The target was a KGK family protein from Nostocales: MSSKFIPLVCDDDVILLQQDTFKISRLKELLSHDIGIKLSREVYNFQCKLSQGSVFNTFARASIGQECIALNEIQLHFIQNCQILRIGGKGWQEGKLKIQVSKSMGDLPIQVDLEFCPDKPDEPESFLDDIRKTISNNTIANTFT

The starting antibody Fv, its heavy (HC) and light (LC) chains each numbered sequentially, was: VH: QVQLQESGPGLVKPSETLSLTCTVSGFSVGYYDLHWVRQAPGKGLEWLGVIYANGSTTYNTPFTSRLTISVDTSKNQFSLKLSSVTAADTAVYYCAREGNTYLQHWGQGTLVTVSS VL: EIVLTQSPDFQSVTPKEKVTITCRASQSIRKYLHWYQQKPDQSPKLLIKHASELQSGIPSRFSGSGSGTDFTLTINSLEAEDAATYYCQQGLGYPITFGQGTKLEIK

This is the structural model for those sequences.
Amino acid sequence: MSSKFIPLVCDDDVILLQQDTFKISRLKELLSHDIGIKLSREVYNFQCKLSQGSVFNTFARASIGQECIALNEIQLHFIQNCQILRIGGKGWQEGKLKIQVSKSMGDLPIQVDLEFCPDKPDEPESFLDDIRKTISNNTIANTFT
Amino acid sequence: QVQLQESGPGLVKPSETLSLTCTVSGFSVGYYDLHWVRQAPGKGLEWLGVIYANGSTTYNTPFTSRLTISVDTSKNQFSLKLSSVTAADTAVYYCAREGNTYLQHWGQGTLVTVSS
Amino acid sequence: EIVLTQSPDFQSVTPKEKVTITCRASQSIRKYLHWYQQKPDQSPKLLIKHASELQSGIPSRFSGSGSGTDFTLTINSLEAEDAATYYCQQGLGYPITFGQGTKLEIK
């Protein structure tokens, strides 16, 4: 079973999110627009009656005790169930979509990258490997309560 | 209400330093990306540079050796210094506050003439 | 550097007519294209952001369209107050660049 996310670089591959399908290029465009708007929204301090920058720019500095440090970049990622249809592939594959969003102070627009991790590997793994992974995950989860 | 206003000398001698201040109200300079743009008489708009909320800067390539943009949070101001000016630097200078990749709020502009 | 080329450079227009101004980018700028209006002795005023989003307070006769490299500003019933110079600006990358401008006059 592959747990590795692989970049989606073919703009004409198609992804299914719930009931809607998108080309990769279109999905990137829509996500860039929506998340860009959210990060650019004004933060208004009602008690001071003063705008205190965009959501993104509120992260320009962090207060750590009595110190104030400059910050340069935000990175966010989101993971969603999806299906993908690759050009030249063998039909729909189920898996996880990772949406990676980054913005740094020296960038104008945000950057959006998409990755995919299939739920089933392209070739079967050994039966014993699957059993070991299942047992190990259950043991780890039970000890980390 | 968001406002920006440029100030500084309207006449600068060649080879000297052009120095302008943008005074703002309705927002704090330390929370925004703030730009300088100029316009030579009868010409188009030319972007000069930006100072980011974290204090770093990016300058347009022709100006990297001559341009300094800085911020003074205690006065709620940011400034432009352009060294070694010539007649080609005669322009109306604007300060502006960025939105999401666009310049939403502009100052009124101040004409700076470079002449002997 | 991303070059923006506007067309036309100048246009004399009759009131109430439809006006179309184009802006072409030297490479794809997706939807990061903005339009400004500048009247004589005034600062630029944001009209349209992100290719098609009308800025608050701008009359609905202004509209924008396009993506990638080709963009259009449309004034759907020209009024006398629309006589001005119009600029496009890309926001994809530094340096920020503007088109050369399109001057509209009233016949």

All structures and effects described here are model predictions, untested by experiment.

The first design carried the replacement LC L92Y in CDR-L3, where the leucine only grazed target L108 and P109. It was predicted to bind worse than the starting Fv, which remained the running best. The tyrosine did settle against target P109, so the contacts did not explain the loss.

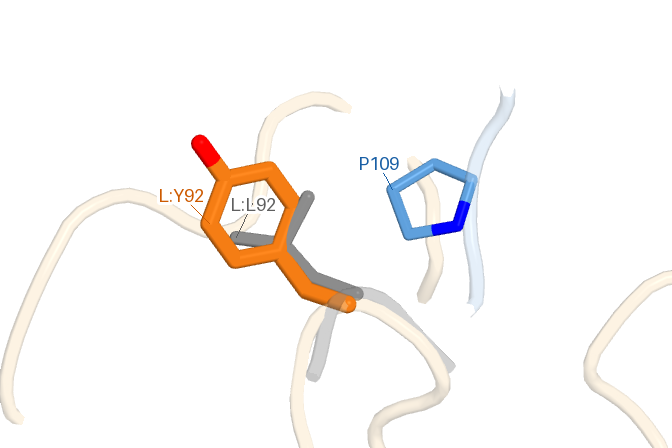
LC L92Y beside target P109, with the old side chain in gray, the new one in orange and the target in blue. These views use one predicted model apiece and draw its polar contacts as dashes; the text goes by what most predictions agree on, which may be fewer bonds.

The next design combined HC S28L and HC Y32F in CDR-H1 with HC G99N in CDR-H3. The serine had brushed target L50 and S51, and the glycine had no steady contact. The tyrosine had rested against target E42, S51, Q52 and G53, hydrogen bonding to E42 and the G53 backbone. Together the replacements were predicted to strengthen binding, and all three entered the running best.

HC L28 lay against target L50, and the backbones of HC L28 and HC G26 both hydrogen bonded to that of target S51. HC F32 lost the tyrosine's hydrogen bonds but stayed against target E42, S51 and G53, while HC N99 just reached target S40. The backbone pairing may have driven the gain, but no single replacement could be credited.

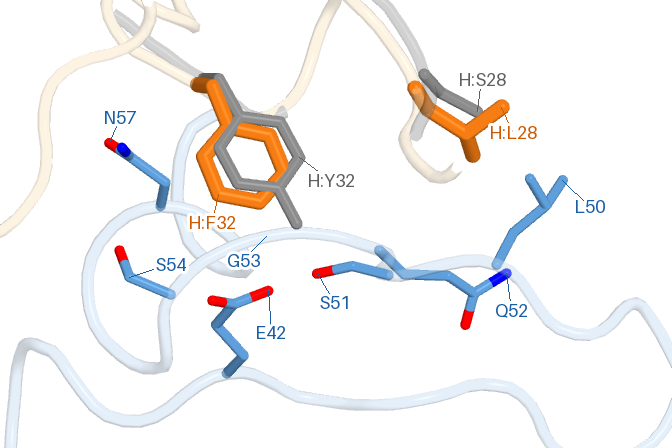
HC Y32F and HC S28L with target E42, L50 through S54, and N57.

HC D33N removed a negative charge from CDR-H1, at a residue in faint contact with target N57. Predicted binding weakened, and the aspartate stayed. The asparagine touched target N57 just as lightly, but the backbone hydrogen bond between HC L28 and target S51 disappeared. The aspartate may therefore have helped to position the loop.

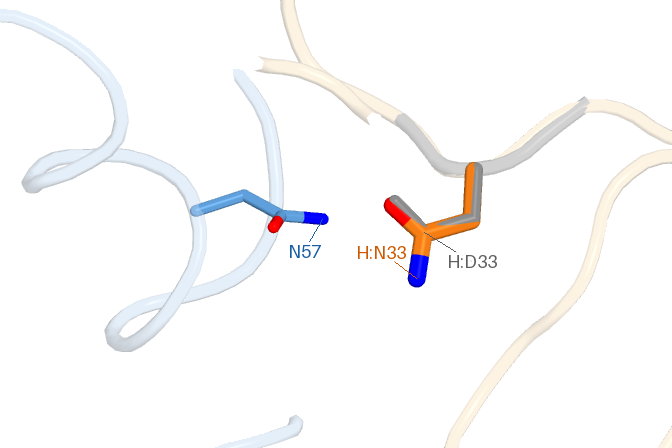
HC D33N near target N57.

In CDR-L3, LC G93K replaced a glycine that scarcely met target L108. This design was predicted to bind better and became the running best. The lysine made no more of that contact than the glycine had. A less flexible loop or the added positive charge might have helped, but the contacts offered no explanation.

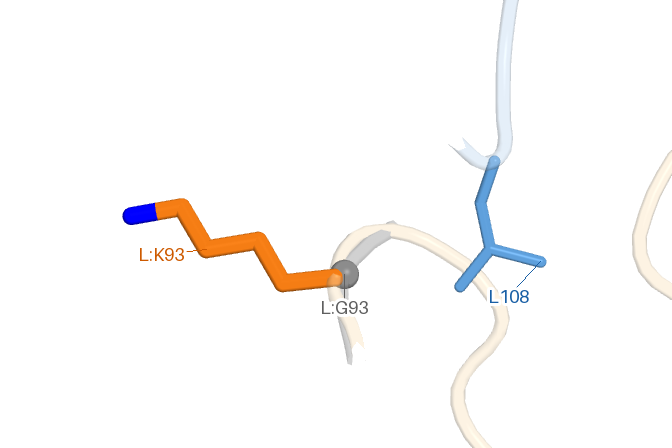
LC G93K near target L108.

HC N100Y put an aromatic ring into CDR-H3, where the asparagine had leaned on target S40. Predicted binding was about the same, and the replacement was not kept. The tyrosine spread across target G36, S40 and P109 and hydrogen bonded to the I110 backbone. Elsewhere, LC R30 gained a salt bridge to target E29 and a hydrogen bond to target S32, and the HC Y31 backbone bonded to target N57. The cost of accommodating the ring may have offset these additions.

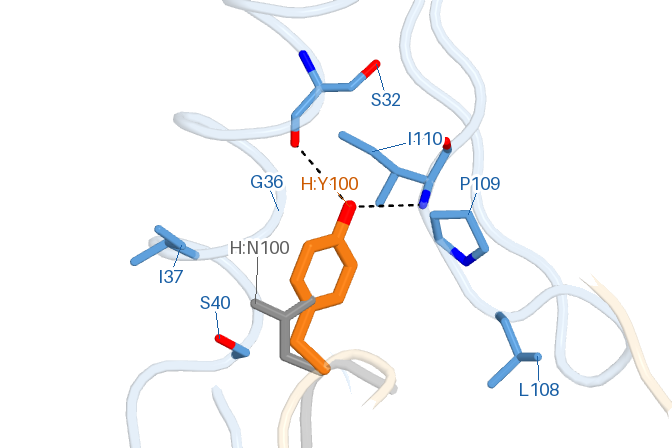
HC N100Y among target S32, G36, I37, S40 and L108 through I110.

Another design joined HC A53H, HC T101K and LC Y94N. In CDR-H2, the alanine had sat against target N57, its backbone hydrogen bonded to target R61. The CDR-H3 threonine had contacted target L108 and P109, and the CDR-L3 tyrosine had covered target G106, D107 and L108. The combination was predicted to bind far worse and was dropped.

The antibody could no longer be placed reliably on the target, so no new contacts could be read. Crowding by the histidine, a lysine charge beside nonpolar residues and loss of the tyrosine ring were all plausible causes, but they could not be separated.

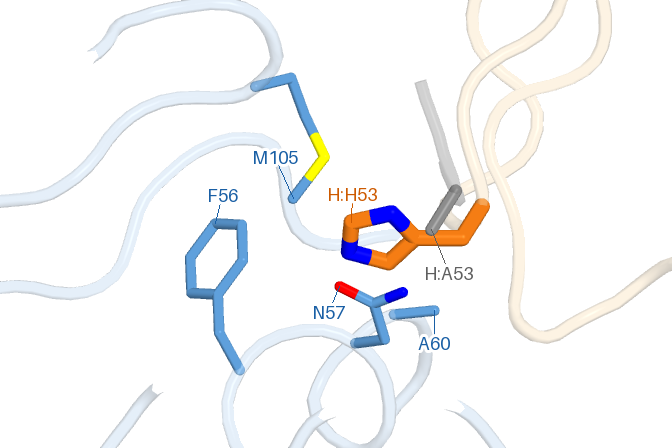
HC A53H with target F56, N57, A60 and M105.

HC F27I exchanged a CDR-H1 phenylalanine that skimmed target L50 and S51. The replacement was predicted to weaken binding and was set aside. Isoleucine kept only a faint contact with target S51. Although the HC Y31 backbone gained a hydrogen bond to target N57, HC G26 lost its backbone bond to target S51. Isoleucine branches close to the main chain, which may have disturbed that pairing.

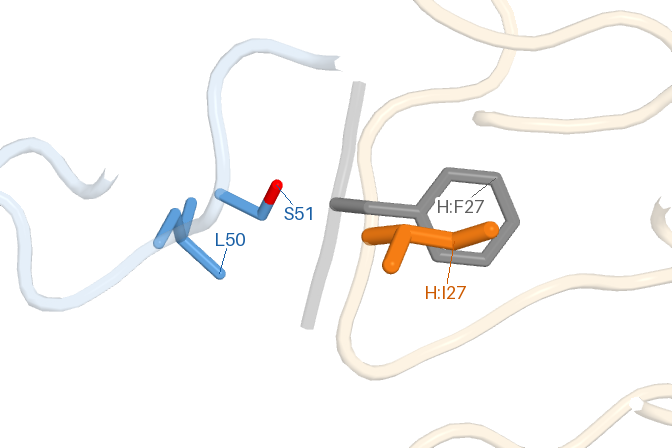
HC F27I beside target L50 and S51.

HC Y52F took the hydroxyl off a CDR-H2 tyrosine lying against target M105 and G106. The prediction showed little change in binding, so the tyrosine remained. Phenylalanine held the same partners, while HC L28 gained contact with target Q52 and HC Y31 with target T58. The ring thus appeared sufficient for this contact.

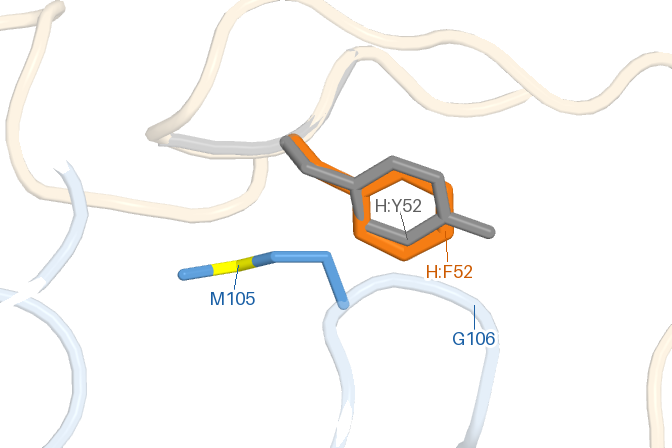
HC Y52F beside target M105 and G106.

In CDR-L1, LC Y32W enlarged an aromatic residue that rested on target P109. This design was predicted to bind worse than the running best and was not carried forward. Tryptophan rested on the same proline and found no new partner. Aromatic rings often pack well against proline, and the contacts left it unclear why the larger one fared worse.

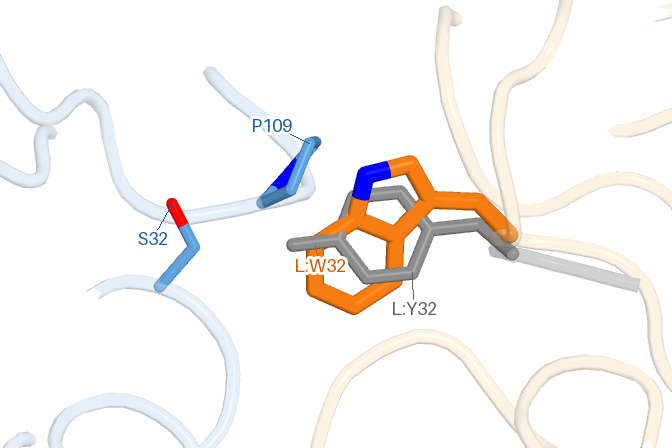
LC Y32W with target S32 and P109.

HC N99K replaced the asparagine introduced earlier in CDR-H3, which by then hydrogen bonded to the backbone of target S40. Binding was predicted to hold roughly level, and the asparagine was retained. Lysine lay against target S40 without that bond, and LC R30 gained a hydrogen bond to target S32. The position seemed to accept either way of meeting the serine.

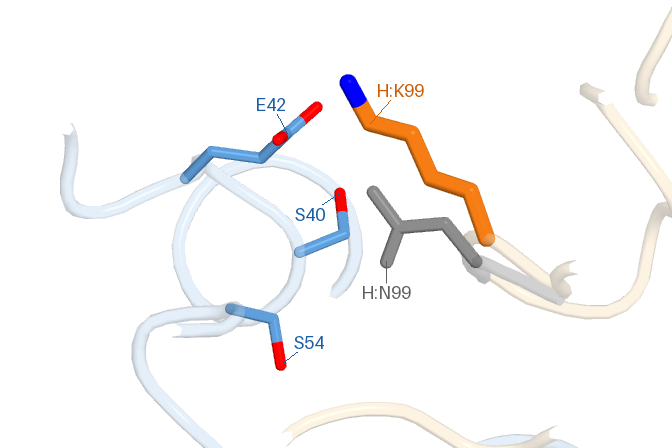
HC N99K with target S40, E42 and S54.

HC Y31G removed a whole CDR-H1 side chain, one that had lain across target Q52 and G53. The replacement was predicted to strengthen binding and joined the running best. The glycine formed a backbone-to-backbone hydrogen bond with target S54, while HC F27 settled onto target S51 and HC L28 onto target Q52. Being small and flexible, glycine probably let the loop fit more closely along this stretch of the target.

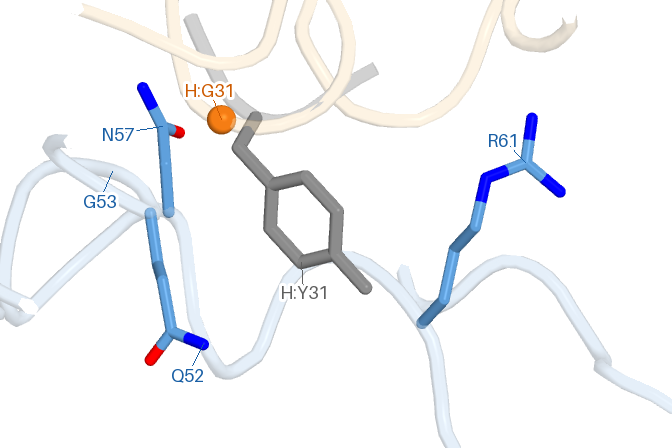
HC Y31G with target Q52, G53, N57 and R61.

HC F27A then trimmed the phenylalanine that now rested on target S51. Predicted binding hardly moved, and the running best kept its phenylalanine. Alanine still contacted target S51, and HC D33 gained a hydrogen bond to target N57. However, HC L28 lost contact with target Q52, HC F32 lost contact with target E42, and HC G31 lost its bond to target S54. The ring appeared dispensable, suggesting that isoleucine had suffered from its shape, although it had been tried before HC Y31G.

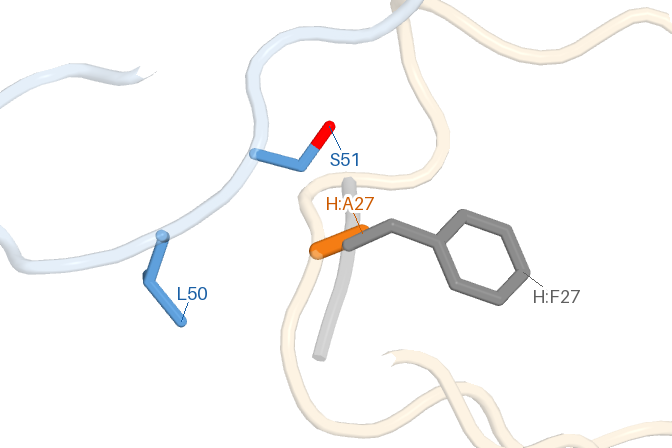
HC F27A beside target L50 and S51.

HC F32T placed a small polar residue where phenylalanine had covered target E42, S51 and G53. The design was predicted to bind worse and was discarded. Threonine only grazed target N57, and both the HC F27 contact with target S51 and the HC G31 bond to target S54 were lost. Since tyrosine and phenylalanine had each covered this patch, an aromatic ring here probably supported the surrounding loop.

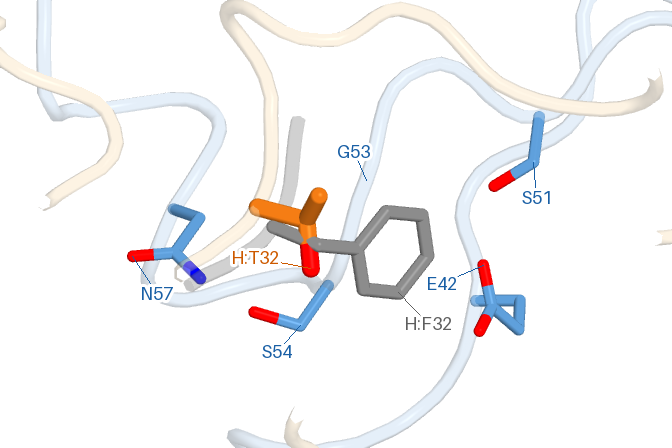
HC F32T with target E42, S51, G53, S54 and N57.

In CDR-H3, HC T101M lengthened a side chain nestled against target L108 and P109. Weaker binding was predicted, so threonine stayed. Methionine kept both partners, but LC Y94 lost contact with target D107, LC I96 lost contact with target L108, and HC N54 lost its hydrogen bond to the target L71 backbone. The longer side chain may have nudged the target loop away from the light chain.

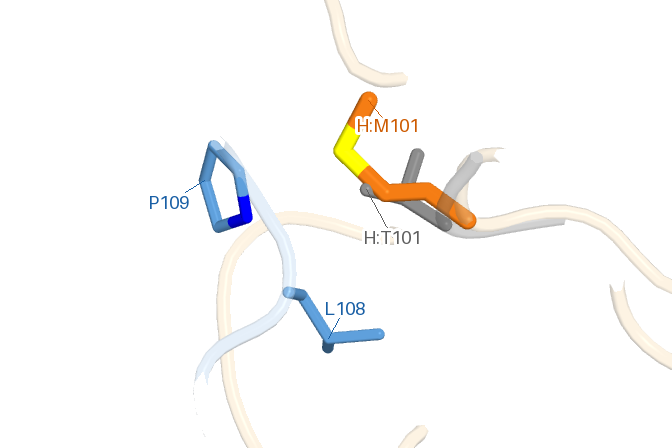
HC T101M beside target L108 and P109.

LC L92W revisited the CDR-L3 leucine that lightly touched target L108 and P109. It was predicted to leave binding about unchanged, and leucine was retained. Tryptophan lay against target P109, as tyrosine had in the earlier background. Neither ring brought a gain, suggesting that extra contact from this position was worth little, though the contacts did not show why only tyrosine did harm.

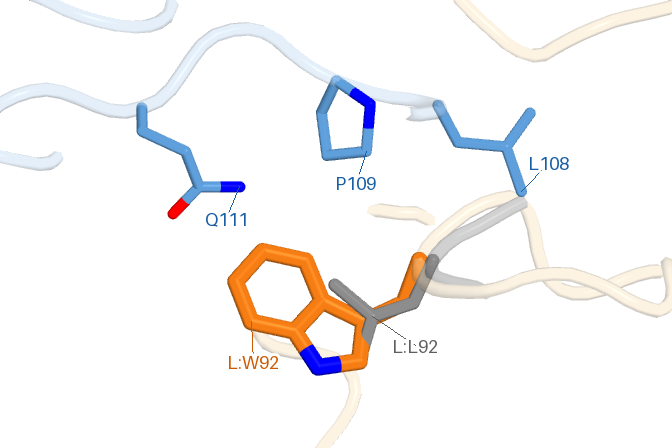
LC L92W with target L108, P109 and Q111.

The best design overall carried HC S28L, HC Y31G, HC Y32F, HC G99N and LC G93K. It was predicted to bind far better than the starting Fv, with a confidently modelled interface.

Its sequence was: VH: QVQLQESGPGLVKPSETLSLTCTVSGFLVGGFDLHWVRQAPGKGLEWLGVIYANGSTTYNTPFTSRLTISVDTSKNQFSLKLSSVTAADTAVYYCARENNTYLQHWGQGTLVTVSS VL: EIVLTQSPDFQSVTPKEKVTITCRASQSIRKYLHWYQQKPDQSPKLLIKHASELQSGIPSRFSGSGSGTDFTLTINSLEAEDAATYYCQQGLKYPITFGQGTKLEIK

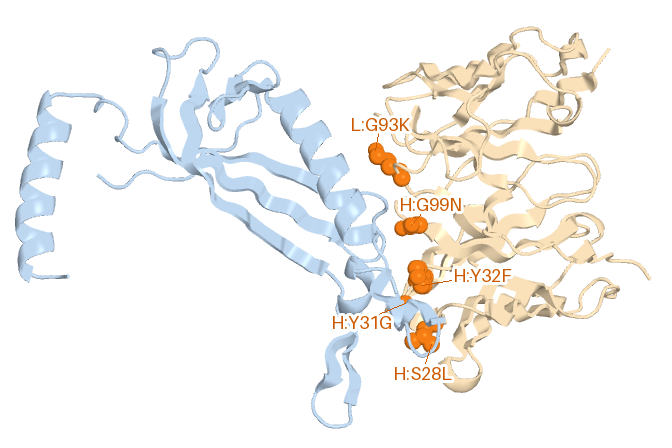
The final complex, with the target in pale blue, the binder in pale orange and the side chains that differ from the start as orange spheres.

Taken together, the predictions favored a CDR-H1 that paired its backbone with the target's, through HC G26 and HC L28 at target S51 and HC G31 at target S54. That arrangement went with glycine at HC 31, an aromatic ring at HC 32 and aspartate at HC 33. Leucine at HC 28 was favored only as part of a combination. At the target loop from M105 to P109, the preferred design used a compact threonine at HC 101, aromatic rings at HC 52, LC 32 and LC 94, and nonpolar LC I96. Lysine was favored over glycine at nearby LC 93.

Polar contacts completed the modelled interface, although these positions were never varied. HC R97 and LC K31 formed salt bridges with target E42 and E29, respectively. HC N54 hydrogen bonded to target R61, L71 and N72, and LC E53 to target H33.

The predictions disfavored isoleucine at HC 27, threonine at HC 32 and asparagine at HC 33, each of which cost a backbone hydrogen bond. They also disfavored methionine at HC 101, tryptophan at LC 32, tyrosine at LC 92 and, most strongly, the combination of HC A53H, HC T101K and LC Y94N. On the whole, they favored a close backbone fit over added aromatic bulk.